Editing a minibinder against a GntR C-terminal domain

The target is a GntR C-terminal domain-containing protein from an unclassified Mesorhizobium.

Target sequence: MSDVEEAQFIREALEVSVVQRLDGHGSGGLIAAGRVNLAQQAKAVAEGDRELFLELDEAFHRNLCEEAGLPKSWRVIQVVKLQMDRVRYLSLPEPGYLETLLAQHLAILEAVEIGEAKQAGARMAASARSVGHGAAAQRRPSGSLWPVIR

Starting binder sequence: MSKKEKELKRIKRLFKIVKKLFKAAFKDYKRAKKAAEKNGDYKKAFKKAKKIFETAKDIFKEFKDLLKKAQ

Computed backbone of the complex, before any changes:
Amino acid sequence: MSDVEEAQFIREALEVSVVQRLDGHGSGGLIAAGRVNLAQQAKAVAEGDRELFLELDEAFHRNLCEEAGLPKSWRVIQVVKLQMDRVRYLSLPEPGYLETLLAQHLAILEAVEIGEAKQAGARMAASARSVGHGAAAQRRPSGSLWPVIR
Amino acid sequence: MSKKEKELKRIKRLFKIVKKLFKAAFKDYKRAKKAAEKNGDYKKAFKKAKKIFETAKDIFKEFKDLLKKAQ
């Protein structure tokens, strides 16, 4: 299992569990702040601002952990997400990739809002696995691309 | 598809997302306003919802302008 695949596994395991603990009925502040965060992500995507997008993406995921009352879980997630983001950074300029990530974040927030824990978990799992075409192409040769992150 | 057509399609996709977020923020604002009118204990929540709505509205306006420029 490559370093990126292991990071995806760890990230998926933790972040799926985090969103499944959220109850949309009591999370109105999270939902409202999330809407603004995603609108700001859309602006970063439109401007091609990869650094700002990654900052907003981090804040989106951190806010989910904070709302769930799991700040130590966020610290672990942040470490493995940094490893993934170094690889994903190669794919961020790909047409449509940032838009796809944004759409996935919206779907997660919508599921959290209506309290559908199973769906929120499934949408988070799909988002945790997302990689661009450049990163996917680098993954296909026997795992040699993953040592690049070292 | 031309470079201009690809850019328009991209902006349209983003505009749909931002419009949805704006509409949802507006619904939240209206609910918070009604709650605060009935019970003053909700005034703080209403001020927060209003600020969030105003931010979403500004971003939505920016995307309306982007859509006009891309057309």
């Amino acid at each position: 299992m490559s370093d990126v695949e292991e990071a995806q596994f760890i990230r998926e395991a933790l972040e799926v569990s985090v969103v499944q603990r959220l109850d949309g009925h009591g999370s109105g502040g999270l939902i409202a702040a999330g809407r603004v965060n995603l609108a700001q992500q859309a602006k970063a995507v439109a401007e091609g601002d990869r650094e700002l997008f990654l900052e907003l993406d981090e804040a989106f995921h951190r806010n989910l952990c904070e709302e769930a009352g799991l700040p130590k879980s966020w610290r672990v997630i942040q470490v493995v997400k940094l490893q993934m983001d170094r690889v994903r950074y190669l794919s961020l300029p790909e047409p449509g990739y940032l838009e796809t990530l944004l759409a996935q974040h919206l779907a997660i927030l919508e599921a959290v809002e209506i309290g559908e824990a199973k769906q929120a978990g499934a949408r988070m799992a799909a988002s945790a696995r997302s990689v661009g075409h450049g990163a996917a192409a680098q993954r296909r040769p026997s795992g040699s691309l993953w040592p690049v992150i070292r | 598809m031309s470079k201009k057509e690809k850019e328009l399609k991209r902006i349209k996709r983003l505009f749909k997302i931002v419009k949805k977020l704006f509409k949802a923020a507006f619904k939240d604002y209206k609910r918070a306003k009604k709650a605060a009118e009935k019970n003053g204990d909700y005034k703080k929540a209403f001020k927060k919802a209003k600020k969030i709505f105003e931010t979403a509205k500004d971003i939505f306006k920016e995307f309306k302008d982007l859509l006009k420029k891309a057309q």

Every structure and every change in binding described here is a computed prediction, not a measurement.

Q: The starting binder is the template. In its first helix, Arg10 hydrogen-bonds to the backbone of target Val45 and Ala46 and forms a salt bridge with target Glu99. Binder Arg13 also touches Glu99, and binder Lys20 pairs with target Glu110. What does Arg10→Met + Arg13→Thr + Lys20→Arg do?

A: It is predicted to be severely damaging, and no reliable bound structure emerges. Losing both arginines near Glu99 is a plausible cause, since methionine can replace neither the charge nor the hydrogen bonds, but the edits cannot be judged separately.

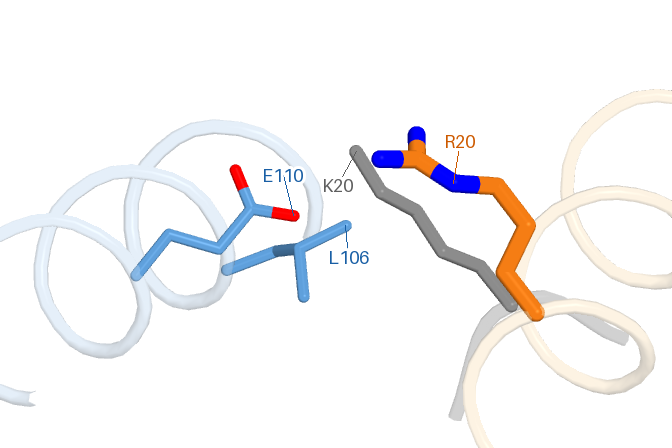
Lys20→Arg near target Leu106 and Glu110, with the variant laid onto the template's pose, the old side chain gray, the new one orange and target residues blue. In every panel, a dashed line is a polar contact in that particular model; the discussion ignores those that don't recur across predictions.

Q: In the binder's second helix, Ile52 rests on target Ala32 and Val36. How does Ile52→Lys fare?

A: The result is a predicted gain, and this variant becomes the template. Lysine keeps those contacts and also reaches target Ala33. Its long carbon stem can probably cover these small nonpolar residues while its charged tip stays in water.

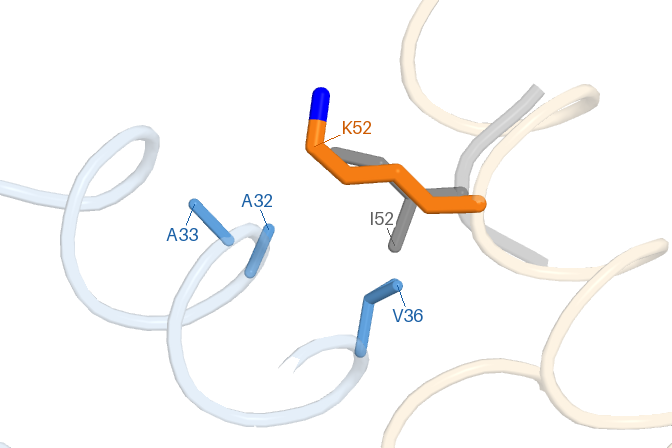
Ile52→Lys beside target Ala32, Ala33 and Val36.

Q: Binder Ala49, about a turn away, has no consistent contact with the target. What follows from Ala49→Arg?

A: The edit is predicted to strengthen binding and is carried forward. Arginine reaches target Gly28, so its length may extend the interface over an edge that alanine cannot touch.

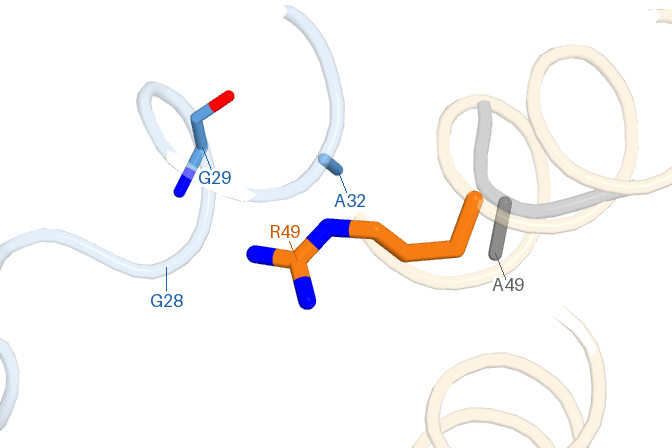
Ala49→Arg with target Gly28, Gly29 and Ala32.

Q: Binder Arg10 holds the target at Val45, Ala46 and Glu99, binder Leu21 sits against target Arg35, Leu38, Ala39 and Leu106, and binder Arg49 touches Gly28. What about Arg10→Tyr + Leu21→Tyr + Arg49→Thr?

A: A large loss is predicted. The binder docks differently, with Tyr21 against target Ala7, Val79, Val80 and Gln83 and hydrogen-bonded to the Ala7 backbone. Tyr10 and Thr49 find no lasting partners. The original site has apparently lost too much support, though no single edit can be blamed.

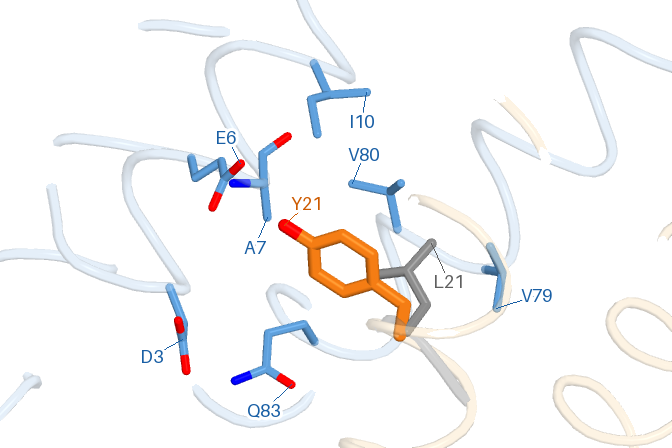
Leu21→Tyr near target Ala7, Val79, Val80 and Gln83, with the old binder laid onto the new pose.

Q: Binder Val18 only grazes target Ala42. What happens with Val18→Leu?

A: This is predicted to weaken binding sharply, leaving no dependable pose. So faint a contact does not explain the result. Perhaps the extra carbon crowds the interface or disturbs the packing between the binder's helices.

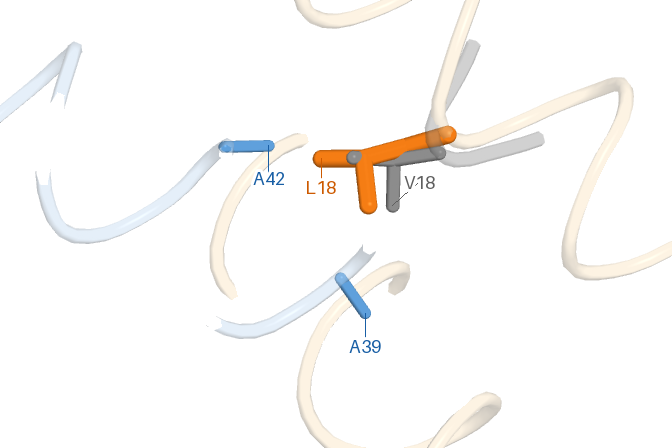
Val18→Leu near target Ala39 and Ala42.

Q: Binder Leu21 lies on the patch formed by target Arg35, Leu38, Ala39 and Leu106. How does Leu21→Met compare?

A: It is predicted to be highly damaging, and the binder cannot be placed with confidence. Both side chains are hydrophobic, so shape may be the issue: methionine is longer and more flexible, and may fit poorly in a shallow space.

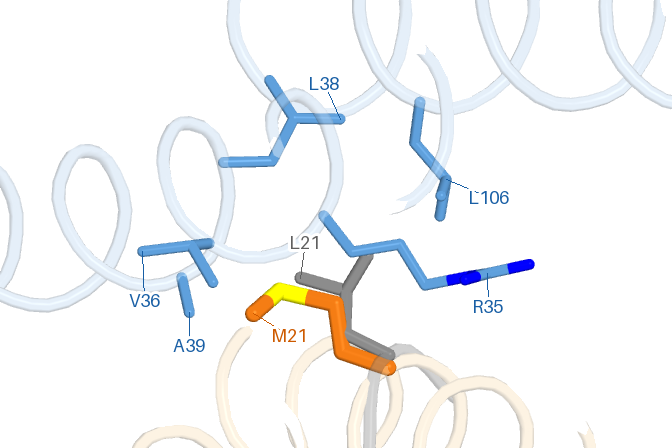
Leu21→Met with target Arg35, Leu38, Ala39 and Leu106, the variant laid onto the template's pose.

Q: Binder Lys12 makes no regular target contact, binder Lys52 covers target Ala32, Ala33 and Val36, and binder Leu66 brushes target Ala46. What comes of Lys12→Thr + Lys52→Glu + Leu66→Lys?

A: The combination is predicted to be advantageous and becomes the template. Lys66 lies against Ala46 and forms a salt bridge with target Glu47, Glu52 keeps Ala32 and Val36, and Thr12 stays out of the interface. Binder Arg13 loses a hydrogen bond to target Thr100, binder Ile17 leaves target Ala103, and binder Arg49 lets go of Gly28. The new salt bridge is an appealing explanation, but no variant tests it alone.

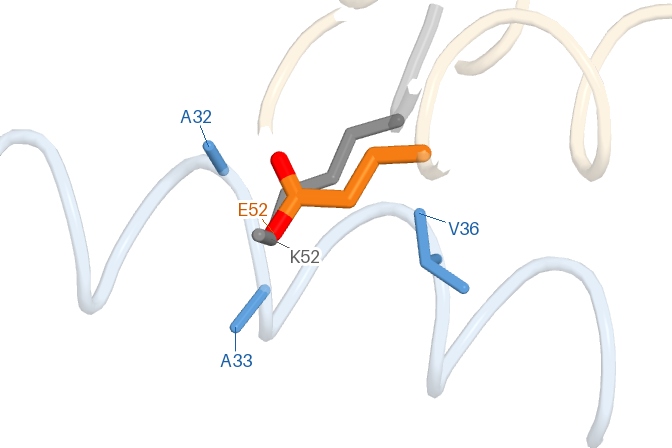
Lys52→Glu beside target Ala32, Ala33 and Val36.

Q: In this template, binder Leu21 touches target Arg35, Leu38 and Ala39. What is the effect of Leu21→Glu?

A: There is a plain predicted loss. Glutamate still touches Arg35 and Ala39, but gives up Leu38 and makes no salt bridge with the arginine. A charge on this largely nonpolar patch probably sheds water without adequate compensation.

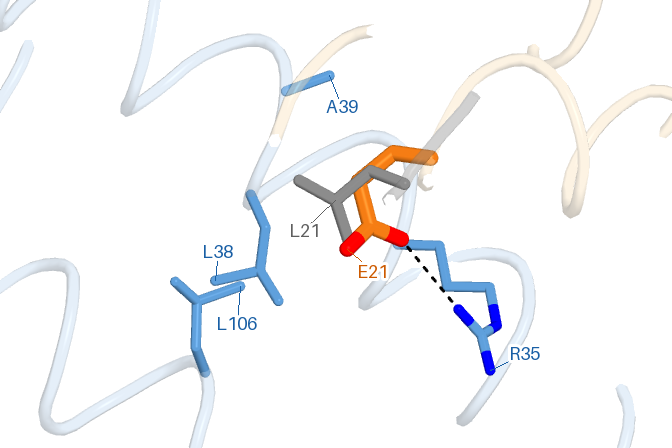
Leu21→Glu among target Arg35, Leu38, Ala39 and Leu106.

Q: Binder Glu62 forms a salt bridge with target Lys43, while lying close to the like charge of target Glu47. Where does Glu62→Asp leave binding?

A: Predicted binding is about the same, and the template stays. The shorter aspartate loses the bridge and remains near Glu47. That suggests the bridge contributes little, as is common for ion pairs exposed to water.

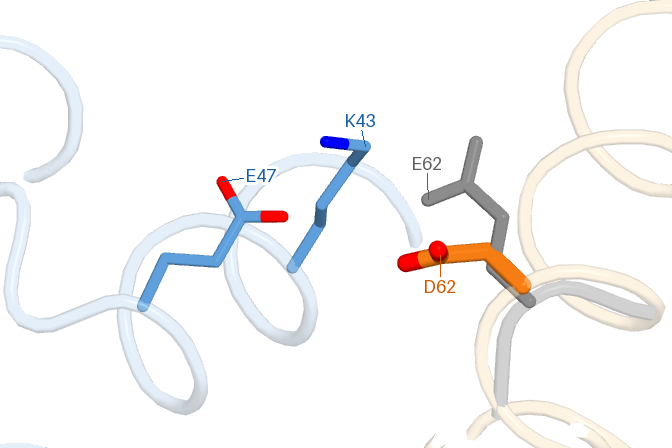
Glu62→Asp with target Lys43 and Glu47.

Q: Binder Ile11 skims target Ala46, binder Leu21 rests on target Arg35, Leu38 and Ala39, and binder Asp28 pairs with Arg35. What does Ile11→Thr + Leu21→Arg + Asp28→Tyr bring?

A: It brings a steep predicted loss, with no trustworthy complex. Together the edits remove Arg35's acidic partner and put a long, positive side chain next to it. Repulsion and crowding are plausible, although each edit's share is unknown.

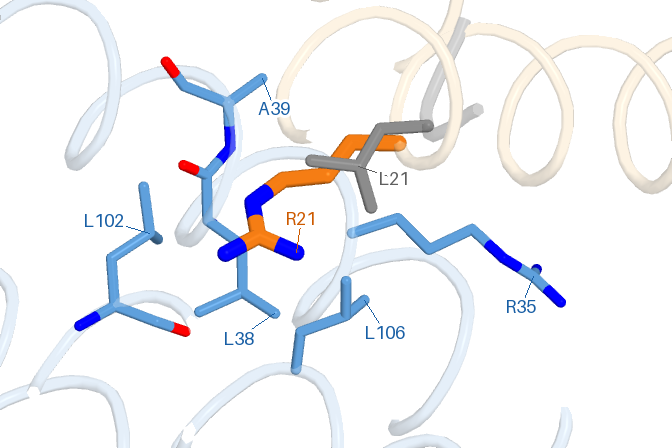
Leu21→Arg near target Arg35, Leu38, Ala39, Leu102 and Leu106, with the variant laid onto the template's pose.

Q: Binder Ala24 also lies against target Arg35. What about Ala24→Ser?

A: The edit is predicted to be tolerated, with no clear gain, so alanine stays. Serine keeps the same contact, probably because it is nearly as small and its hydroxyl is acceptable beside a polar residue.

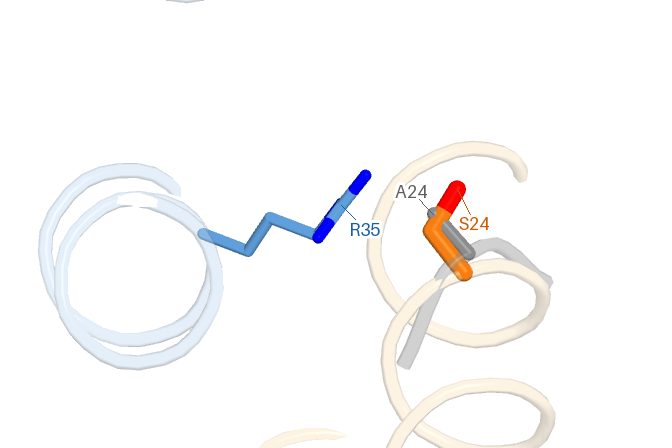
Ala24→Ser against target Arg35.

Q: Binder Leu14 touches target Val45, Ala46 and Glu99, binder Arg49 now rests on target Ala32, and binder Phe63 covers target Ala42, Lys43 and Ala46. How does Leu14→Phe + Arg49→Val + Phe63→Ile turn out?

A: It is predicted to weaken binding greatly. Phe14 adds contacts with target Ala42 and Leu102, but Ile63 no longer reaches Ala46 and Val49 loses the target. Binder Arg10 also loses its backbone hydrogen bonds, and binder Ile17 trades target Leu106 for Ala103. The larger ring at position 14 may push the first helix out of place, though the other edits could matter as much.

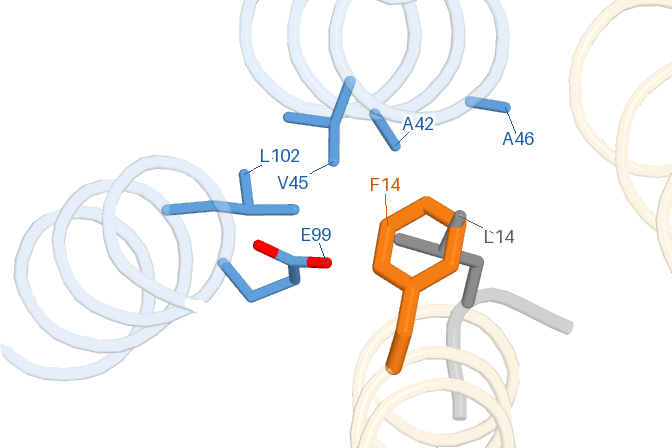
Leu14→Phe among target Ala42, Val45, Ala46, Glu99 and Leu102.

Q: Binder Arg49 touches target Ala32. What happens with Arg49→Trp alone?

A: The predicted loss is large. The binder moves to another pose, where Trp49 lies on target Leu82, Asp85 and Arg86 and hydrogen-bonds to the Leu82 backbone. A broad, rigid ring may suit the original edge less well than flexible arginine, or may simply favor a competing surface.

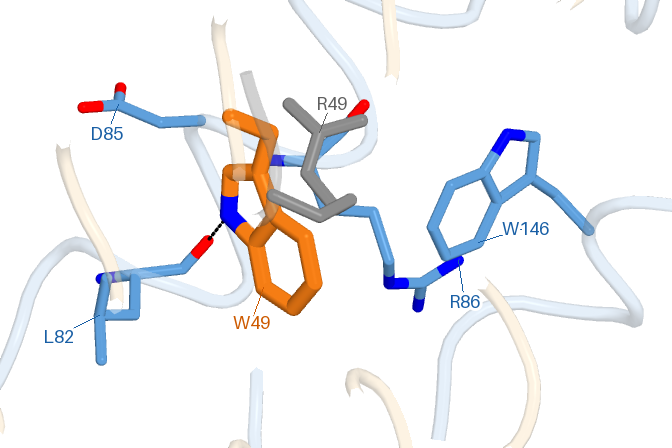
Arg49→Trp near target Leu82, Asp85, Arg86 and Trp146, with the old binder laid onto the new pose.

Q: Binder Arg10 and Leu14 both engage target Val45, Ala46 and Glu99, and binder Phe63 lies over target Ala42, Lys43 and Ala46. What results from Arg10→Asn + Leu14→Tyr + Phe63→Gly?

A: The set is predicted to be very damaging. Asn10 scarcely reaches Glu99, Gly63 makes no stable contact, and Tyr14 shifts onto Ala42, Lys43 and Ala46, the surface Phe63 used to cover. Binder Ile17 loses target Leu102, and binder Lys66 loses Ala46. This end of the interface seems to lose polar anchoring and packing together, and glycine may also loosen the helix.

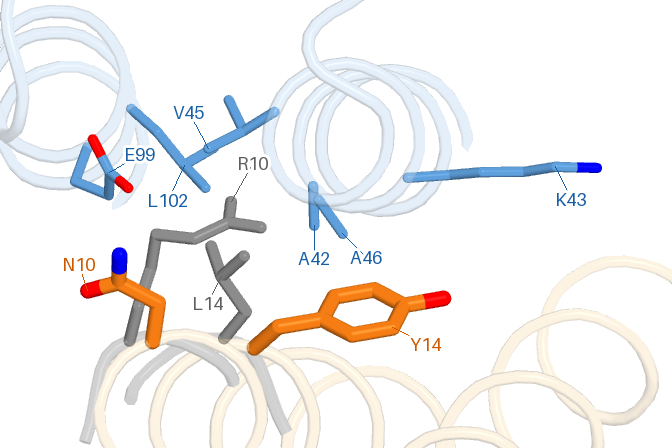
Leu14→Tyr + Arg10→Asn with target Ala42, Lys43, Val45, Ala46, Glu99 and Leu102.

Q: Binder Lys20 forms a salt bridge with target Glu110. What is the outcome of Lys20→Asn?

A: The change is predicted to be roughly neutral and is not kept. Asparagine has no persistent target contact, and nearby packing adjusts, with binder Leu21 gaining target Leu106 and binder Ile17 losing target Leu102. The bridge appears dispensable, or these shifts make up for it.

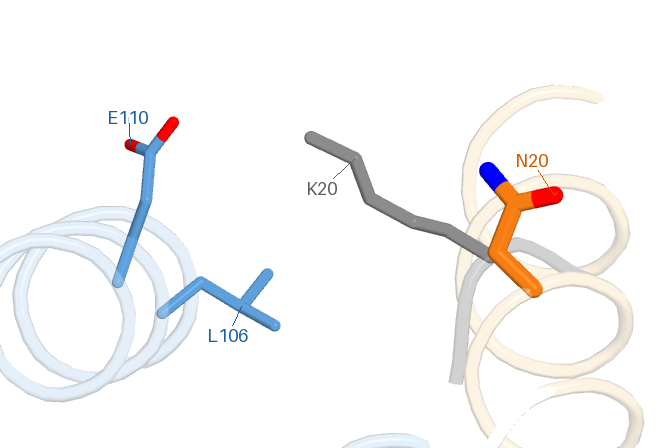
Lys20→Asn near target Leu106 and Glu110.

Q: Binder Leu21 contacts target Arg35, Leu38 and Ala39. What does Leu21→Ala do?

A: It is predicted to be tolerated, with little change, and the template keeps leucine. Alanine touches only Arg35, but binder Leu14, Ile17 and Val18 pick up target Ala42, Leu38 and Ala39, respectively, while binder Arg10 loses some of its hold. The helix can apparently settle around a smaller residue here more easily than around a longer or charged one.

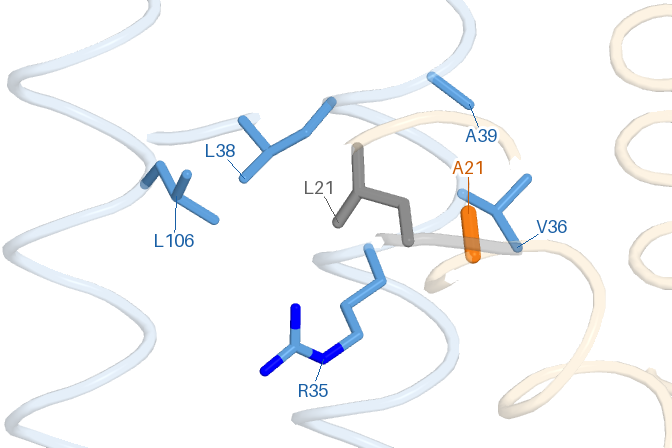
Leu21→Ala with target Arg35, Val36, Leu38, Ala39 and Leu106.

The best design overall is the current template, which differs from the start by Lys12→Thr + Ala49→Arg + Ile52→Glu + Leu66→Lys. Its interface is modelled with confidence, and it is predicted to bind far better than the starting binder.

Final binder sequence: MSKKEKELKRITRLFKIVKKLFKAAFKDYKRAKKAAEKNGDYKKAFKKRKKEFETAKDIFKEFKDKLKKAQ

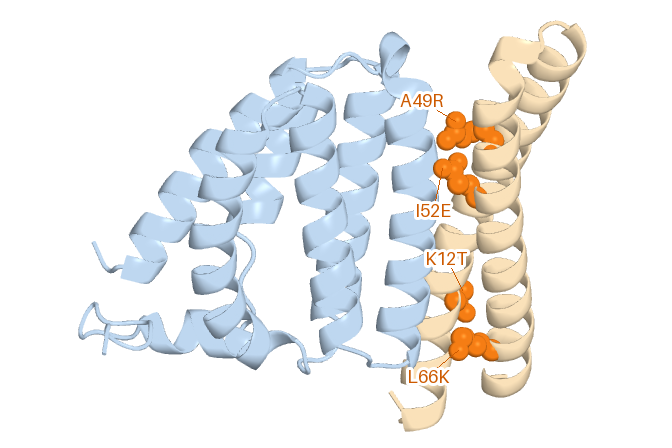
The whole final complex, with the target pale blue, the binder pale orange and the side chains that differ from the start as orange spheres.

The predictions favor compact nonpolar side chains along the binder's first helix: Leu14 on target Val45 and Ala46, Ile17 on target Leu102 and Leu106, valine at 18, leucine or alanine at 21, and alanine or serine at 24. In the second helix, binder Thr55, Ile59 and Phe63 cover the target from Val36 to Ala46. At the ends of the interface, binder Arg10 grips the target's backbone and Glu99, and binder Asp28 pairs with target Arg35. Arg10, Leu14, Asp28 and Phe63 look worth keeping, though they were changed only alongside other edits.

Around the edge, the predictions favor long, flexible, charged side chains on the binder: arginine at 49, lysine or glutamate at 52, and probably lysine at 66, facing target Glu47. The salt bridges from binder positions 20 and 62 each appear optional. The binder edits to avoid are leucine at 18, methionine or glutamate at 21, and tryptophan at 49, with arginine at 21 and aromatic rings at 14 or 21 also suspect.